# Reshaping a nanobody against a PadR family regulator

We began with a nanobody whose three CDR loops all rested against a PadR family transcriptional regulator from Paenibacillus.

Starting design: QVQLQESGGGLVQAGGSLRLSCAASGRTFSRYMMGWFRQAPGKEREFVAAISSLGDHTKYVDSVKGRFTISRDNSKNTVYLEMNSLKPEDTAVYYCGAVTKGDGKPDRPEDIEYWGQGTQVTVSS

Target: MLWIDGKARVEIKILGYQYEVIEEWYDDWLTVQIIAQDQNGFQWKAISPSMMTSELKSLRDWLISVRDNQMTWKFAAFMDPEIEVSYIEEGQIELSLSHAFYPHKLIKLDQGEYEKKFIISSTKEVLQEKIEEIDEMLKKFPERCSRYNN

The two are predicted to dock like this:
Amino acid sequence: MLWIDGKARVEIKILGYQYEVIEEWYDDWLTVQIIAQDQNGFQWKAISPSMMTSELKSLRDWLISVRDNQMTWKFAAFMDPEIEVSYIEEGQIELSLSHAFYPHKLIKLDQGEYEKKFIISSTKEVLQEKIEEIDEMLKKFPERCSRYNN
Amino acid sequence: QVQLQESGGGLVQAGGSLRLSCAASGRTFSRYMMGWFRQAPGKEREFVAAISSLGDHTKYVDSVKGRFTISRDNSKNTVYLEMNSLKPEDTAVYYCGAVTKGDGKPDRPEDIEYWGQGTQVTVSS
């Protein structure tokens, strides 16, 4: 799934499940790879189990809500901070990479804040393309636990 | 950082109902998995119910299944525990807890990052 901000870009791939066997919904994590480039052409790659299967579905549902002007939240909810997606204004969303997805070679001890931010066009066509790509990811890596257990 | 405050506790007769609320202050409430725990006098804090950050998955301790319902409203930064068919053995201080670490488990007290102050539930026979 490719996210574009002028010359900058982030490619997000789902490599598989973190655990082959799980017992509970809170263990249903995906191994995520990013391949990123900033506006200056600096490139980096990272792999982290930073997203649950349910959170990938929630991102899809959030993008639909932005496309349809039915948004109740200004951001897609993730437990881990490595990927953050938020609404800026009509036609623009923000992707933020941090922690395990921040380029290690750029870490400066004095700065303390380690985020790479990307401003992404959120036209209907761009959002629809990402929604369809996430649908394909969810077909490949479905949720492995029932939604309710009572 | 999040601060948690429980409410809705009280005295109720056996077979009665209560609804507990856990209000969160601070940002990014929707990033947290949430749990309800309880502690009777002289006992350790035990798991009661957990809910995923999005509210689409839940887990309960066996003794409350079918009687208690956990839910959340992320627009109000609030988690609820609806308790029905209450029994004297449900008497305890009830705590809500939050965890955001990816390897943290919402049903394990040792993984909880933030605790509320607790609310007393007393069920009389």

Nothing here was measured; every structure and binding effect was computed. Numbering ran sequentially along each chain, without an antibody scheme.

The binder's CDR1 reached target M79 and E84, CDR2 lay against W25, and CDR3 covered Y26.

## 1. Position 107

Honestly, D to Y at position 107 looked like a setback for predicted binding. The aspartate had packed against target Y26 and hydrogen-bonded to it. Perhaps tyrosine was too bulky, but the mutant could not be placed reliably. We kept the starting design.

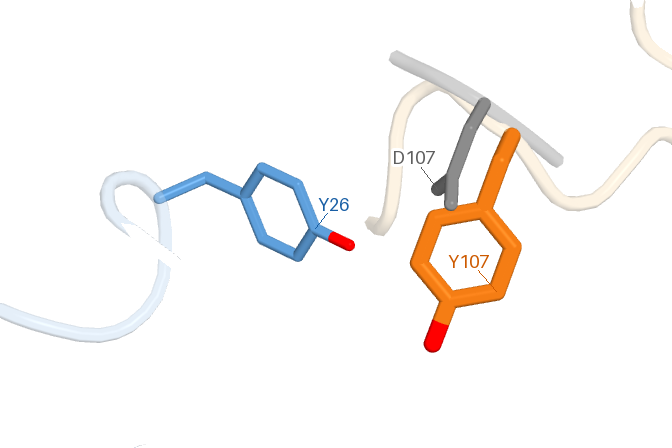
D to Y at position 107 beside target Y26, with the old side chain gray, the new orange and the target blue. These views use one predicted model apiece and draw its polar contacts as dashes; a bond that most other predictions lack is treated as absent in the text.

## 2. Positions 30 and 58

Per the model, S to G at position 30 with T to A at position 58 probably left affinity unchanged. Binder residue 30 only grazed the target either way. Hydrogen bonds from the binder's T58 backbone to target W25, and from its K59 to target Y26, vanished at little apparent cost. Neither mutation was kept.

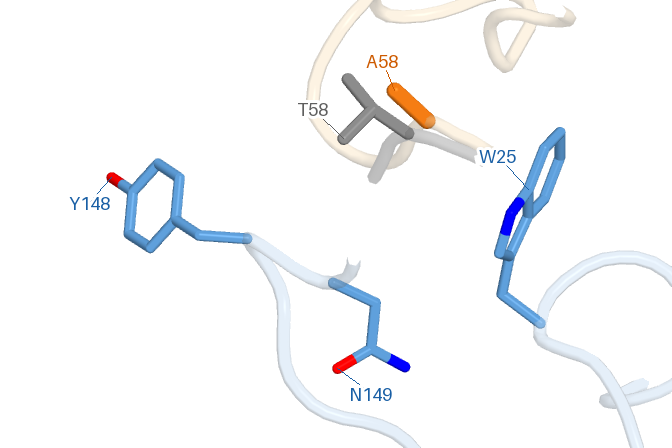
T to A at position 58, with target W25, Y148 and N149.

## 3. Position 33

With M to K at position 33, predicted affinity fell. Methionine had nestled against target W25 and M79, greasy neighbors that presumably disfavored a charge, though no dependable pose emerged to show it. Methionine stayed.

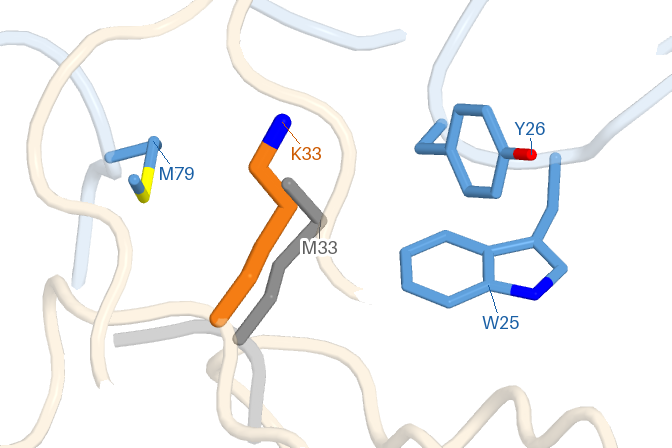
M to K at position 33, with target W25, Y26 and M79.

## 4. Positions 33 and 101

M to F at position 33 with K to R at position 101 strengthened modelled binding. Phenylalanine retained target W25 and M79 and added Y26 and M52, while residue 101 remained peripheral. Binder V99 also settled against M79, though G102 lost its hydrogen bond to target W29. Broader aromatic packing was a plausible cause, but neither mutation was tested alone. Both went forward.

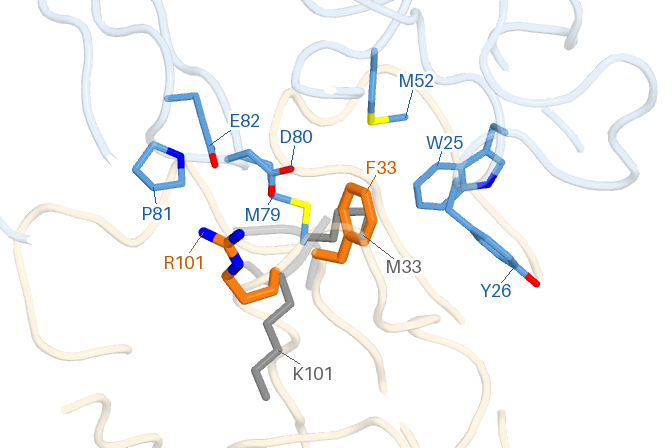
M to F at position 33 and K to R at position 101, with target W25, Y26, M52 and M79.

## 5. Position 50

In predicted binding, A to K at position 50 fell far short of the best design so far. Alanine had just brushed target W25, and there may have been no room for a long, charged replacement. The variant's placement was uncertain, and alanine stayed.

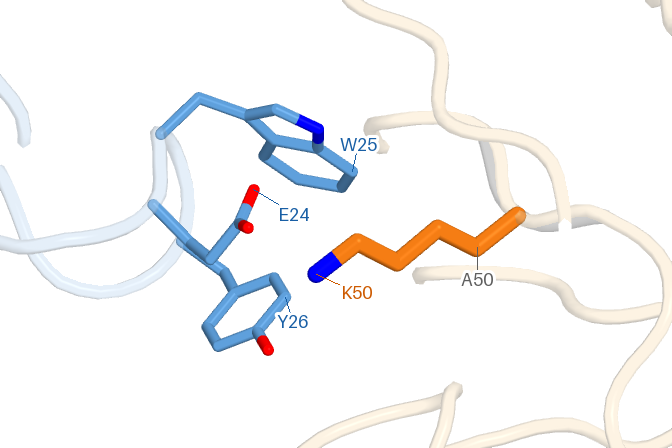
A to K at position 50, overlaid on the earlier pose, with target E24, W25 and Y26.

## 6. Positions 31 and 33

For R to L at position 31 with F to M at position 33, the computed verdict was unfavorable. Leucine traded a salt bridge to target E84 for packing on A77 and F78, and methionine lost the ring's contact with target M52. Either loss could have mattered, and both mutations were dropped.

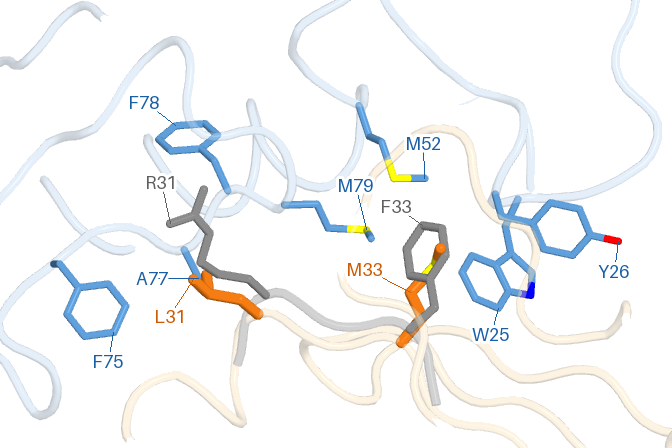
R to L at position 31 and F to M at position 33, with target W25, M52, A77 and F78.

## 7. Positions 54, 57 and 100

Frankly, L to F at position 54, H to K at position 57 and T to N at position 100 looked like a step backward in the model. Binder F54 spread from target E55 onto S58 and A77, and binder N100 hydrogen-bonded to the M79 backbone. Lysine formed a salt bridge with target E143 but gave up S146 and R147. These mixed contacts did not explain the decline. Nothing was kept.

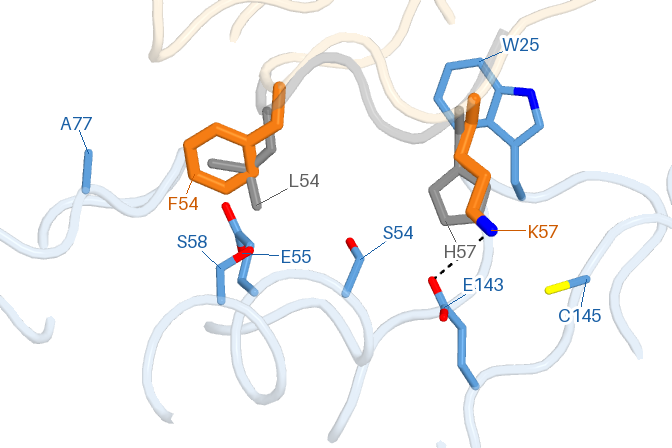
L to F at position 54 and H to K at position 57, with target W25, E55, S58 and E143.

## 8. Positions 30, 57 and 58

According to the model, S to F at position 30, H to K at position 57 and T to V at position 58 probably boosted affinity. Phenylalanine lay against target F75 and A77, a hydrophobic patch serine had hardly reached. Lysine again paired with target E143, and valine kept the backbone hydrogen bond to W25 while losing that to N149. All three went forward.

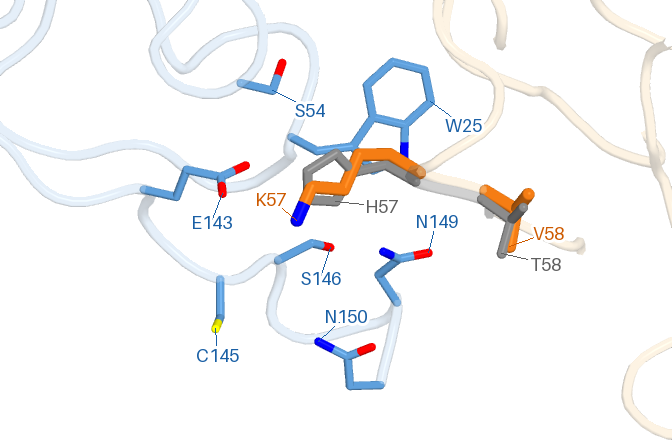
H to K at position 57 and T to V at position 58, with target W25, E143 and N149.

## 9. Position 57

With K to H at position 57, expected affinity stayed about where it was. Histidine surrendered the salt bridge to target E143 but regained S146 and R147, and binder D56 paired with R147. This even trade suggested that the previous gain owed more to position 30 or 58. We kept lysine.

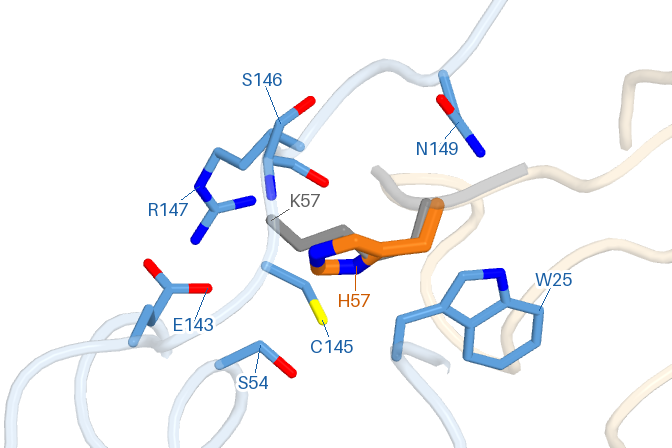
K to H at position 57, with target W25, E143, S146 and R147.

## 10. Position 53

S to N at position 53 greatly strengthened predicted binding. Serine had only skimmed target E55 and M79, whereas asparagine hydrogen-bonded to E55. Its longer side chain probably brought a donor within reach of the carboxylate. This became the best design so far.

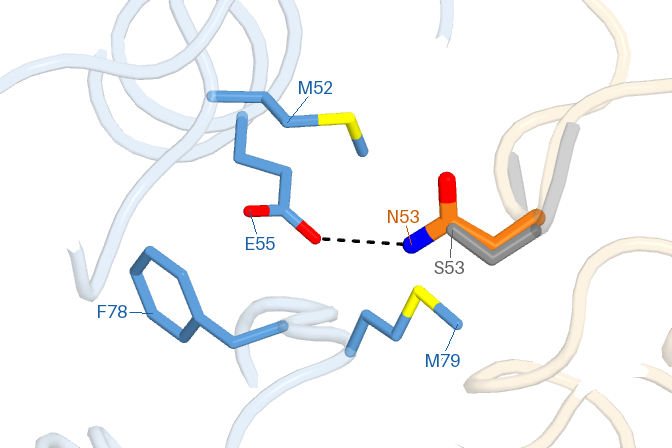
S to N at position 53, with target M52, E55, F78 and M79.

## 11. Positions 54, 99 and 107

The variant with L to E at position 54, V to P at position 99 and D to A at position 107 badly underperformed the best design so far in modelled binding. Glutamate replaced leucine's packing on target S54, E55 and S58 with a hydrogen bond to S58, and may have been repelled by E55. Proline met target M79 but could have strained the loop, while alanine lost the hydrogen bond to Y26. All were discarded.

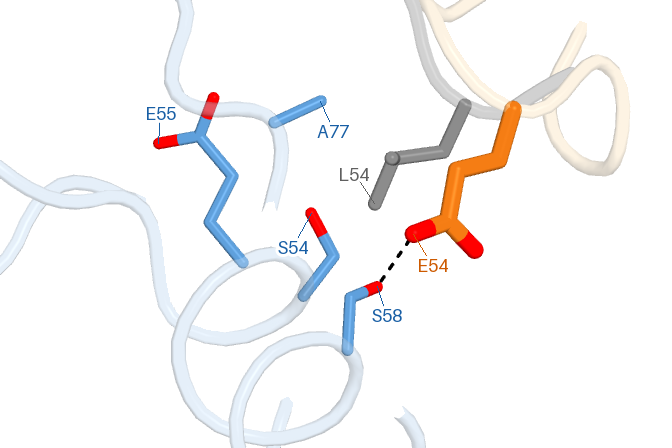
L to E at position 54, with target S54, E55, S58 and A77.

## 12. Positions 31, 51 and 101

For R to I at position 31, I to V at position 51 and R to A at position 101, the predicted verdict was strongly unfavorable. Binder R31 had engaged target E84, M79 and the F78 backbone; isoleucine merely grazed D80. Residue 51 stayed marginal, and alanine picked up target W29. Losing R31 was the likeliest cause, though it was not isolated. None was retained.

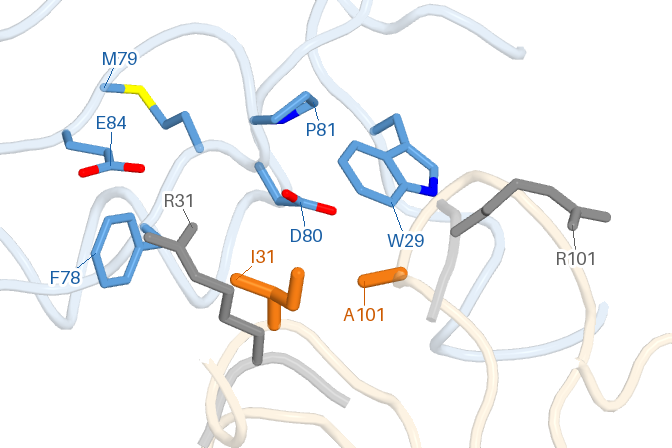
R to I at position 31 and R to A at position 101, with target W29, F78, M79 and E84.

## 13. Positions 30, 31 and 33

Together, F to S at position 30, R to T at position 31 and F to I at position 33 looked like a loss for computed affinity. The smaller side chains gave up packing on target F75, A77, Y26 and M52, plus the E84 salt bridge. Gains elsewhere, including binder R101 pairing with target D80, apparently could not compensate. We kept none.

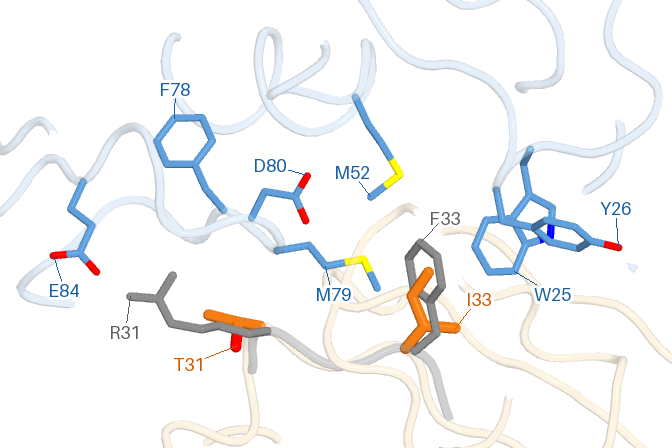
R to T at position 31 and F to I at position 33, with target Y26, M52, M79 and E84.

## 14. Positions 100 and 107

Per the model, T to S at position 100 with D to A at position 107 probably lowered affinity. Residue 100 hardly met the target either way, while alanine still touched target Y26 but could not hydrogen-bond to it. Binder G102 and P106 also lost their holds on target D80 and W25, respectively, suggesting a loosened CDR3. Both mutations were dropped.

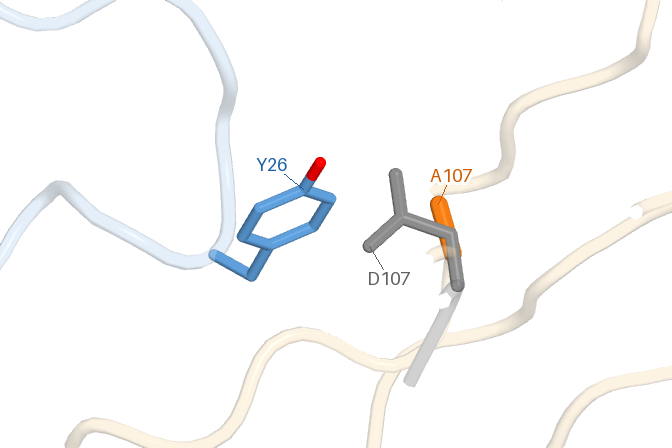
D to A at position 107, with target Y26.

## 15. Positions 30, 100 and 105

With F to E at position 30, T to L at position 100 and K to I at position 105, predicted affinity fell sharply. Glutamate put a charge where phenylalanine had met target F75 and A77, and isoleucine could not replace lysine's salt bridge to D27. Threonine had only brushed target M79. Without a trustworthy pose, the cause remained conjecture. None went forward.

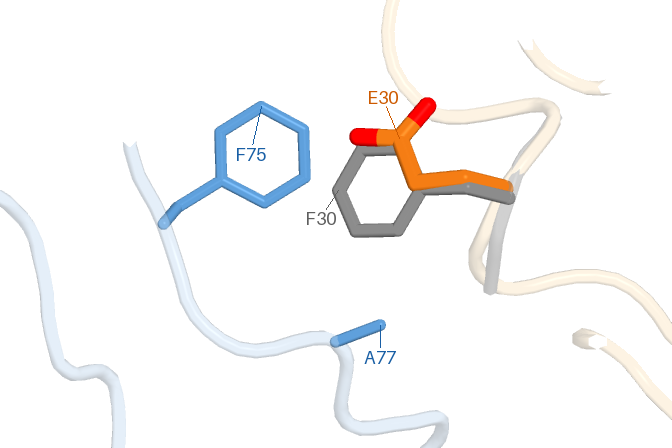
F to E at position 30, overlaid on the earlier pose, with target F75 and A77.

## What this target wanted

The overall best came from step 10 and was predicted to bind far better than the start. It carried the new residues F30, F33, N53, K57, V58 and R101.

Final design: QVQLQESGGGLVQAGGSLRLSCAASGRTFFRYFMGWFRQAPGKEREFVAAISNLGDKVKYVDSVKGRFTISRDNSKNTVYLEMNSLKPEDTAVYYCGAVTRGDGKPDRPEDIEYWGQGTQVTVSS

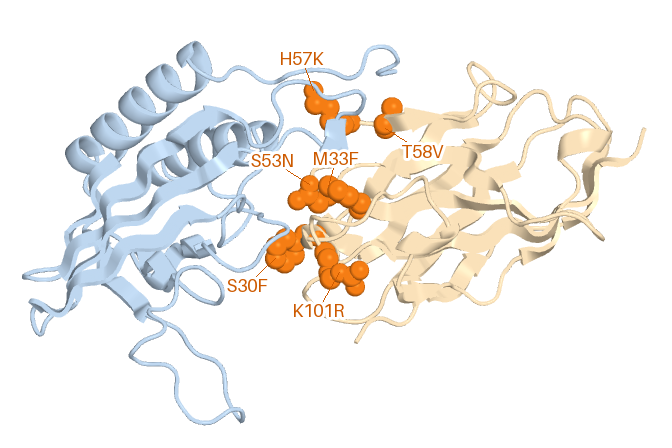
The final complex, with the target pale blue, the binder pale orange and the changed side chains as orange spheres.

In CDR1, the predictions favored aromatic rings at position 30, against target F75 and A77, and at 33, against W25, Y26, M52 and M79, with an arginine between them reaching E84. In CDR2, the clearest preference was asparagine at 53, hydrogen-bonding to target E55. Leucine seemed to suit 54, while 57 accepted lysine or histidine. In CDR3, the favored designs kept aspartate at 107 for target Y26 and lysine at 105 for target D27.

The predictions argued against lysine at binder positions 33 or 50 and tyrosine at 107. Less certainly, because these mutations came in groups, they disfavored glutamate at 30 or 54, replacing R31, and trimming D107 to alanine.